The binding site on this LigB family dioxygenase poses a problem of mixed chemistry. It is formed largely by loops, where acidic side chains lie among nonpolar groups, exposed backbone and several basic residues. A helical minibinder must cover the nonpolar surface while finding partners for the polar groups that it shields from water.

Target sequence: MTSLPTVFISHGGPDIVLADTPARHYLEGLAGLIDKPKAIVIVSAHFETDGVAVVTDPKPGMIYDFGGFAPELYKMVYPAAGEPALAERVFGMLDQAGLKPHTFEKRGYDHGTWTPLKLAFPDADIPVVQVSIDPSRDAAWHYAIGNALAPLRNEGVLLVGSGHITHNLRAYFSRLRRGAEPDPALAGKVRAFTEWFADKLASGDTDALLHWKDKAPFPAENHPTDEHLMPIFFAYGAAGEGAKGRRVHDSVDHGFFANDSYLFD

Starting binder, 74 residues: MRFTKEEFELLLKYLEKFEEYFDGAGFEVEYLKDRAERYIKKADKFSDEQLEFLLYEFLIMFQSLIERKLEENQ

Folding the sequences together gives this model.
């Protein structure tokens, strides 16, 4: 059986499912880049716990974890089943790696899960297992979660990190609320950051990537809090030591909200 | 500064009150409660500026939830 790639998605805002943008069209085409998986394990930036958690819910509902968007978004459903047997397997793999996992017997899909999957796999016929991030932990912690789950790639499981390559939501909302233009230099700081990541992922520079706060340009400007970046370290870690990431999408919304996505073969 | 931990404690109290008046938690209420509880517990791991950013995101979500629940009762 051929190993599946892992993928990092910048999942956008929840309104991506209504938008006519390059990022939306990329996600709609994502399934064409990947052999159809038997199951998906997804790490969303919006599933935050102390330590790492695995959802065992056989039929997750929805979480509308956003505000200020069109009413129809709050009525959308992604009815993919969970997969309790795979969730137990995931728990066991994390436990064997010493990561001390715990479980959630019931949890719906947050928008970091349901919006990109609705676009990429609209039939909702692939079961989904959710795994959390810990926003008080670092890149190495999330990389280790990826390492522990890497064998699932050989079993028809697609490992997905869903976050955002840059995430300065304060700048975005200041622009919307006051009409104020962002700092003119912000676009340059975004580009410097995303190009640094593209370079380090293409070369497989694990040390630089795990120390991104010290080595990447403008880390605080691009991630005032870093939870949205942590899923890339999961996807990278699941590809294995020295893995190289191929950037397959790089649109930018509003000049400062970058939508980079990576495949790790 | 003591600013953002105490605000999350206050918001958790109001979220529990909201839950009582609107007859159930829903996944959104549980999501917000879990976030507030975790940031209270881990406040020392974040700078005041980081906690302020997290509070801003929380308030936007809570405002939207309140507006939607009020509209449903019309």

The binder meets the target through its second and third helices. All structures and outcomes here come from computational prediction, and none is measured in an assay. Each design adds one mutation to the current lead, which is initially the starting binder.

## Design 1: K41R

I'd call K41R, in helix 2, neutral for predicted binding. Lysine forms a salt bridge with target D50, and arginine forms the same bridge, so either cation appears to serve. The current lead keeps K41.

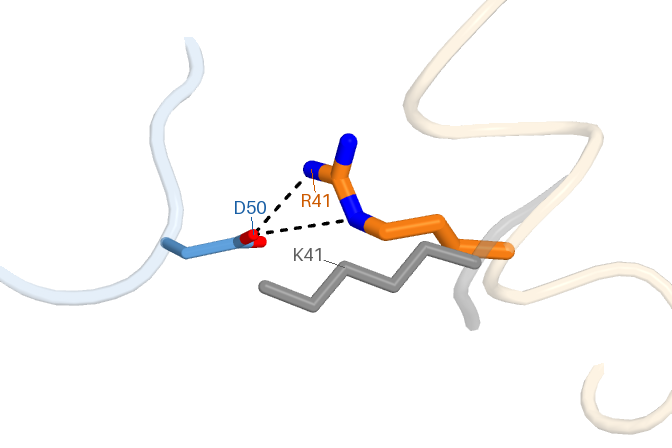
K41R beside target D50, with the old side chain gray, the new one orange and target residues blue. Only one of the repeated predictions is pictured each time, with dashes for its possible hydrogen bonds; the text goes by what most predictions agree on, which may be fewer bonds.

## Design 2: F46W

The F46W variant keeps its predicted affinity. Phenylalanine, in the loop between binder helices 2 and 3, only grazes target P135, whereas the larger tryptophan rests against it. Aromatic rings pair well with proline, but the added contact brings no clear benefit, and F46 stays.

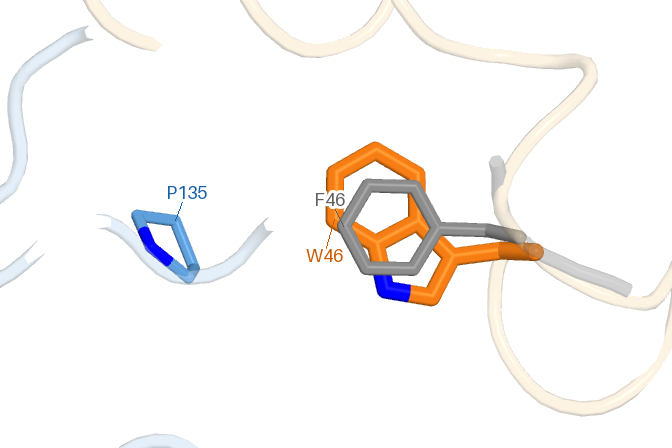
F46W with target P135.

## Design 3: L54K

According to the structural model, L54K in helix 3 greatly increases binding. Leucine lies against target T225. Lysine preserves that contact and adds salt bridges to target E48 and E227. The likely advantage is that its hydrocarbon stem stands in for leucine while its amine reaches carboxylates that leucine cannot satisfy. This design becomes the current lead.

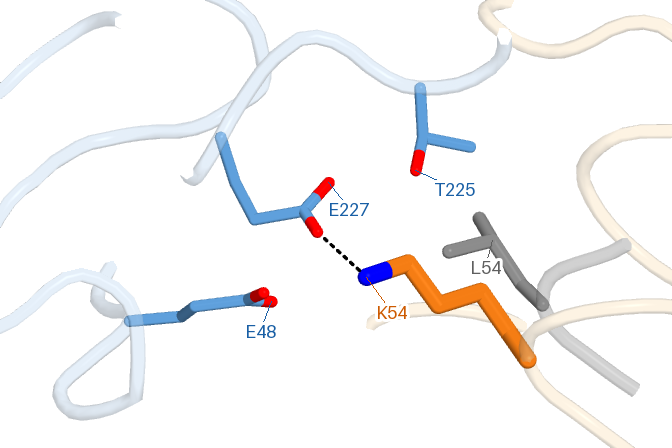
L54K with target E48, T225 and E227.

## Design 4: E28H

The E28H variant is predicted to bind much worse. In helix 2, glutamate lies along target I63 and Y64 and hydrogen bonds to the Y64 backbone. Histidine still touches I63 and bonds to the backbone of target M62, but loses Y64. A carboxylate is a good acceptor for an exposed backbone amide, and the new bond seems a poor substitute. E28 is retained.

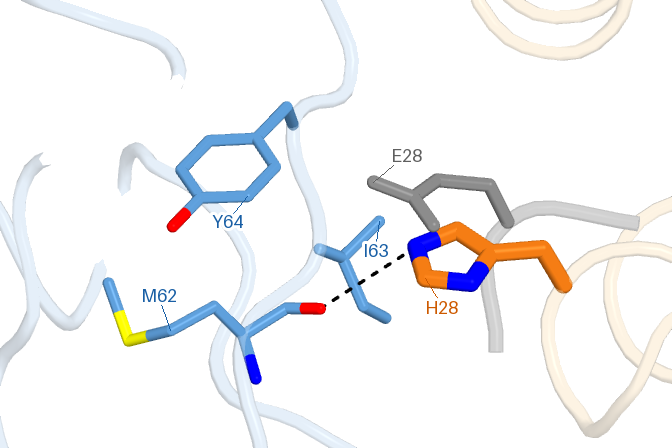
E28H with target M62, I63 and Y64.

## Design 5: Y31D

With Y31D in helix 2, the binder is expected to associate far less readily than the current lead. Tyrosine covers target I63 and D65 and hydrogen bonds to D65. Aspartate exchanges these contacts for a salt bridge with target R107. Nearby, binder F27 loses contact with target K106 and R107, and binder R35 comes close to the like charge of R107. In this setting, the bridge apparently cannot offset the lost packing and disturbed neighbors. The mutation is not kept.

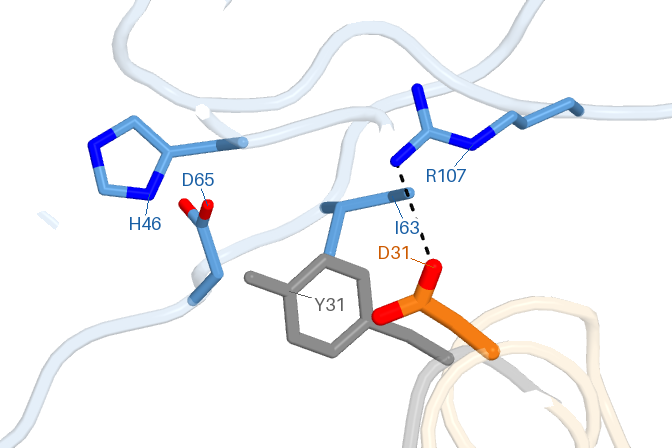
Y31D with target H46, I63, D65 and R107.

## Design 6: E28A

I'd call E28A a large loss for predicted binding. Alanine makes no lasting contact with the target, giving up both the packing against I63 and Y64 and the backbone hydrogen bond. Histidine and alanine both forfeit target Y64, which suggests that this contact matters, although both also loosen binder F27 and F53. The current lead is unchanged.

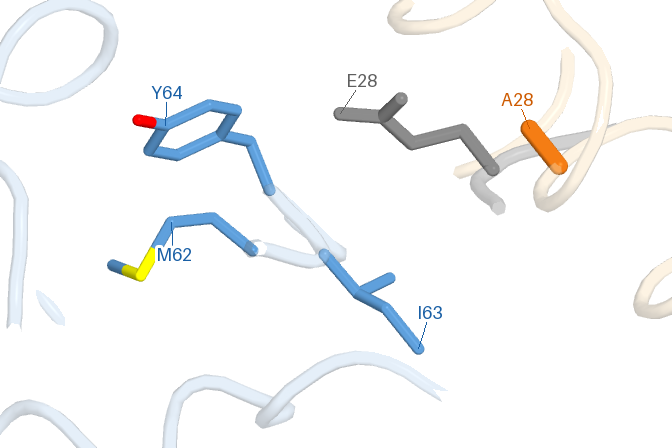
E28A with target M62, I63 and Y64.

## Design 7: K42N

The K42N variant gains predicted affinity. Lysine, in helix 2, forms a salt bridge with target D50 and a hydrogen bond with target S136, while asparagine only hydrogen bonds to D50. The contacts alone do not explain the gain. One possibility is that a neutral amide relieves crowding of positive charge beside binder R38 and K41. The current lead now carries L54K and K42N.

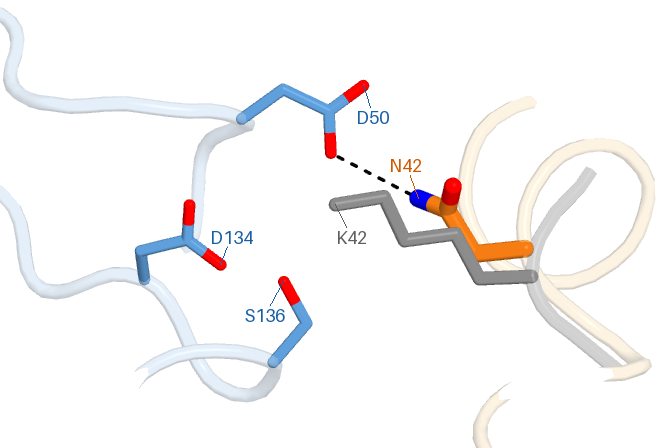
K42N with target D50, D134 and S136.

## Design 8: R38Y

In the model, R38Y in helix 2 strengthens binding. Arginine runs along target E48, T49 and D50 and hydrogen bonds to the E48 backbone. Tyrosine leaves E48, keeps T49 and D50, and reaches target P135, while hydrogen bonding to D134 and the S136 backbone. A ring tipped with a hydroxyl plausibly suits this junction of two target loops, offering a flat face to the proline and a partner to the polar groups. Binder Y31 also gains a bond to the backbone of target H46. R38Y joins the current lead.

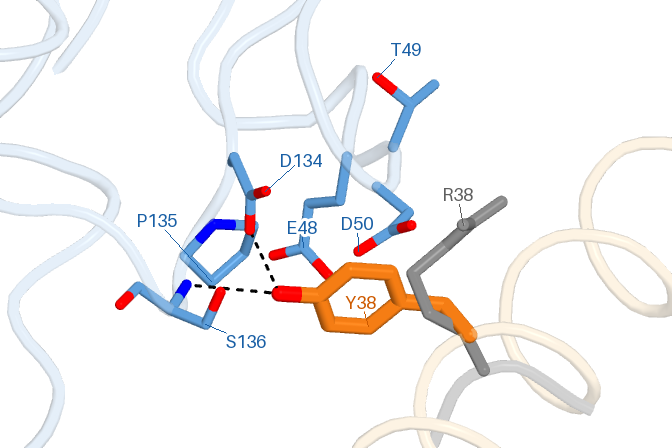
R38Y with target E48, T49, D50, D134, P135 and S136.

## Design 9: Y38K

The Y38K variant is computed to bind much more weakly. Lysine still touches target T49 and P135 and gains a salt bridge with E48, but loses D50 and the hydrogen bonds to D134 and S136. Both cationic residues fare worse here than tyrosine, so shape and hydrogen bond placement seem to count for more than charge, despite the acidic surroundings. Y38 stays.

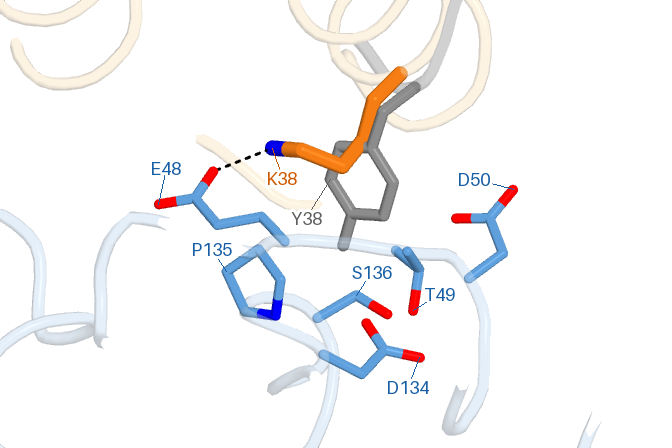
Y38K with target E48, T49, D50, D134, P135 and S136.

## Design 10: Y31D

Made in a binder that now includes N42 and Y38, Y31D is predicted to associate about as readily as the current lead. Aspartate loses the tyrosine's contacts with target H46 and D65 and again bridges to R107. This time it stays against target I63, while binder R35 trades its salt bridge with target E48 for one with D65. These differences may explain why a mutation that is costly in design 5 is tolerated here. Y31 is kept.

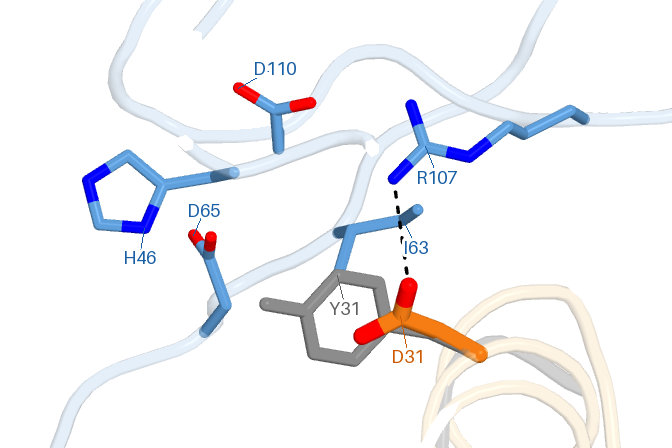
Y31D with target H46, I63, D65, R107 and D110.

## Design 11: M61F

I'd rate M61F, in helix 3, as neutral for modelled binding. Methionine touches target D65, and phenylalanine extends that contact to I63 and Y64. There is evidently room for a ring, but covering more of this partly polar loop gives no clear gain. The current lead keeps M61.

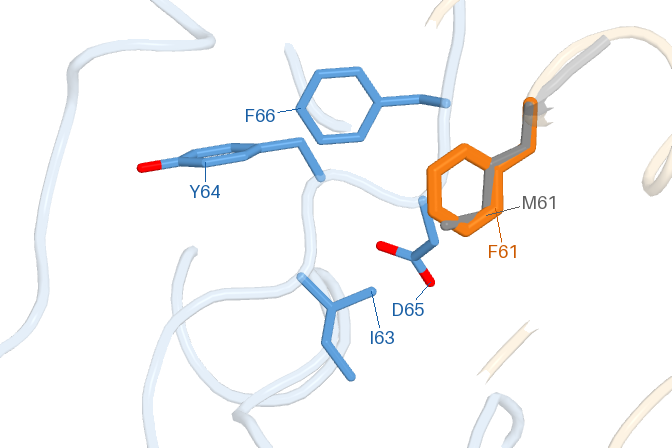
M61F with target I63, Y64, D65 and F66.

## Design 12: R35K

The R35K variant holds its predicted affinity. From helix 2, both side chains lie against target E48, form a salt bridge with it and hydrogen bond to the backbone of target H46. A long, cationic donor appears sufficient, and R35 remains.

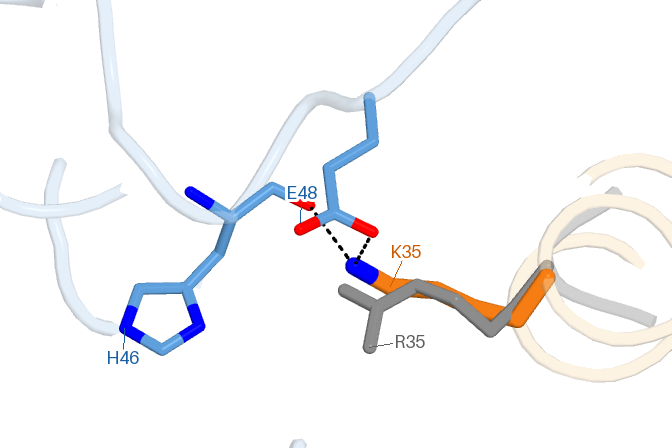
R35K with target H46 and E48.

## Design 13: Q50Y

According to the model, Q50Y in helix 3 decreases binding. Glutamine hydrogen bonds to the backbone of target P224 and touches T225. Tyrosine keeps T225, reaches target P135 and bonds to E48, but gives up P224. Farther away, binder E28 loses its hold on target I63 and Y64. The bulky ring may shift the binder enough to break contacts that designs 4 and 6 suggest are important. The mutation is dropped.

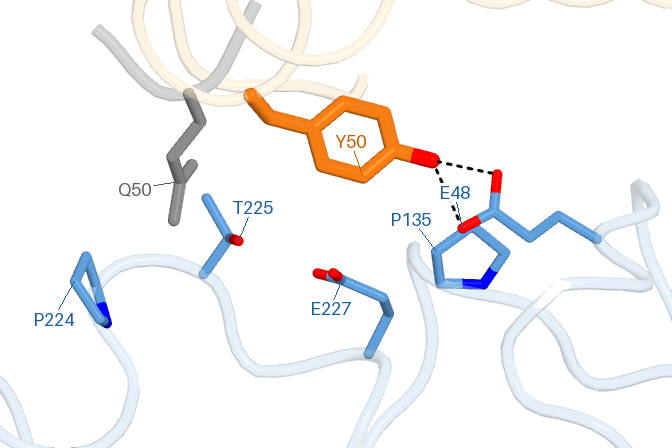
Q50Y with target E48, P135, P224, T225 and E227.

## Design 14: Y56M

The Y56M variant is expected to bind about as well as the current lead. Tyrosine and methionine each rest against target F173 from helix 3, so nonpolar contact seems sufficient without an aromatic ring. Y56 is retained.

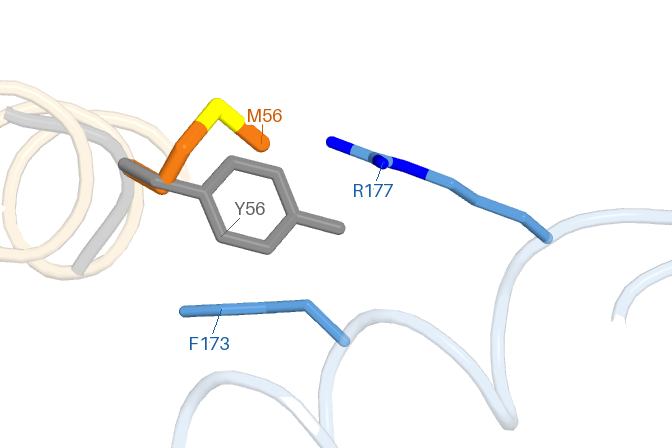
Y56M with target F173 and R177.

## Design 15: F53L

With F53L in helix 3, predicted association is essentially unchanged. Phenylalanine contacts target R170, P224 and T225. Leucine keeps R170 and exchanges the others for target L169 and F173. One nonpolar contact surface appears to compensate for the other, and F53 stays.

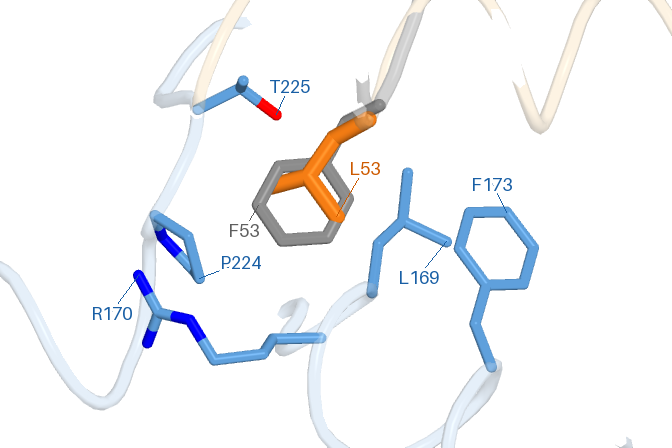
F53L with target L169, R170, F173, P224 and T225.

## The final design and its target

The best binder overall is design 8, which combines L54K, K42N and R38Y. Its interface is modelled with confidence, and it is predicted to bind far better than the starting binder.

Final sequence: MRFTKEEFELLLKYLEKFEEYFDGAGFEVEYLKDRAEYYIKNADKFSDEQLEFKLYEFLIMFQSLIERKLEENQ

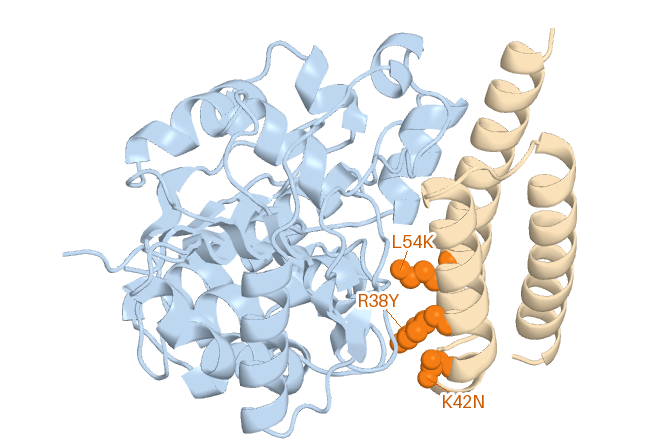
The final complex, with the target pale blue, the binder pale orange and the side chains that differ from the start shown as orange spheres.

The predictions favor three features most clearly. Binder position 54 wants a long cation that reaches target E48 and E227. Position 38 wants a tyrosine that lies against target P135 and bonds to D134 and S136. Position 28 wants a glutamate that engages the backbone of target Y64. Asparagine is also preferred to lysine at position 42, although it shows no persistent target contact in the final model.

The supporting positions are more permissive. Either lysine or arginine serves at binder positions 35 and 41, opposite target E48 and D50 respectively. Positions 46, 53, 56 and 61 each accept the alternative hydrophobic residue tried, with no predicted gain from added bulk.

The predictions argue against histidine or alanine at binder position 28, a cation at 38 and tyrosine at 50, where glutamine bonds to the backbone of target P224. Tyrosine is the safer choice at 31, because tolerance of aspartate depends on the rest of the binder. Throughout, a new salt bridge looks most useful when it preserves the packing and backbone hydrogen bonds already in place.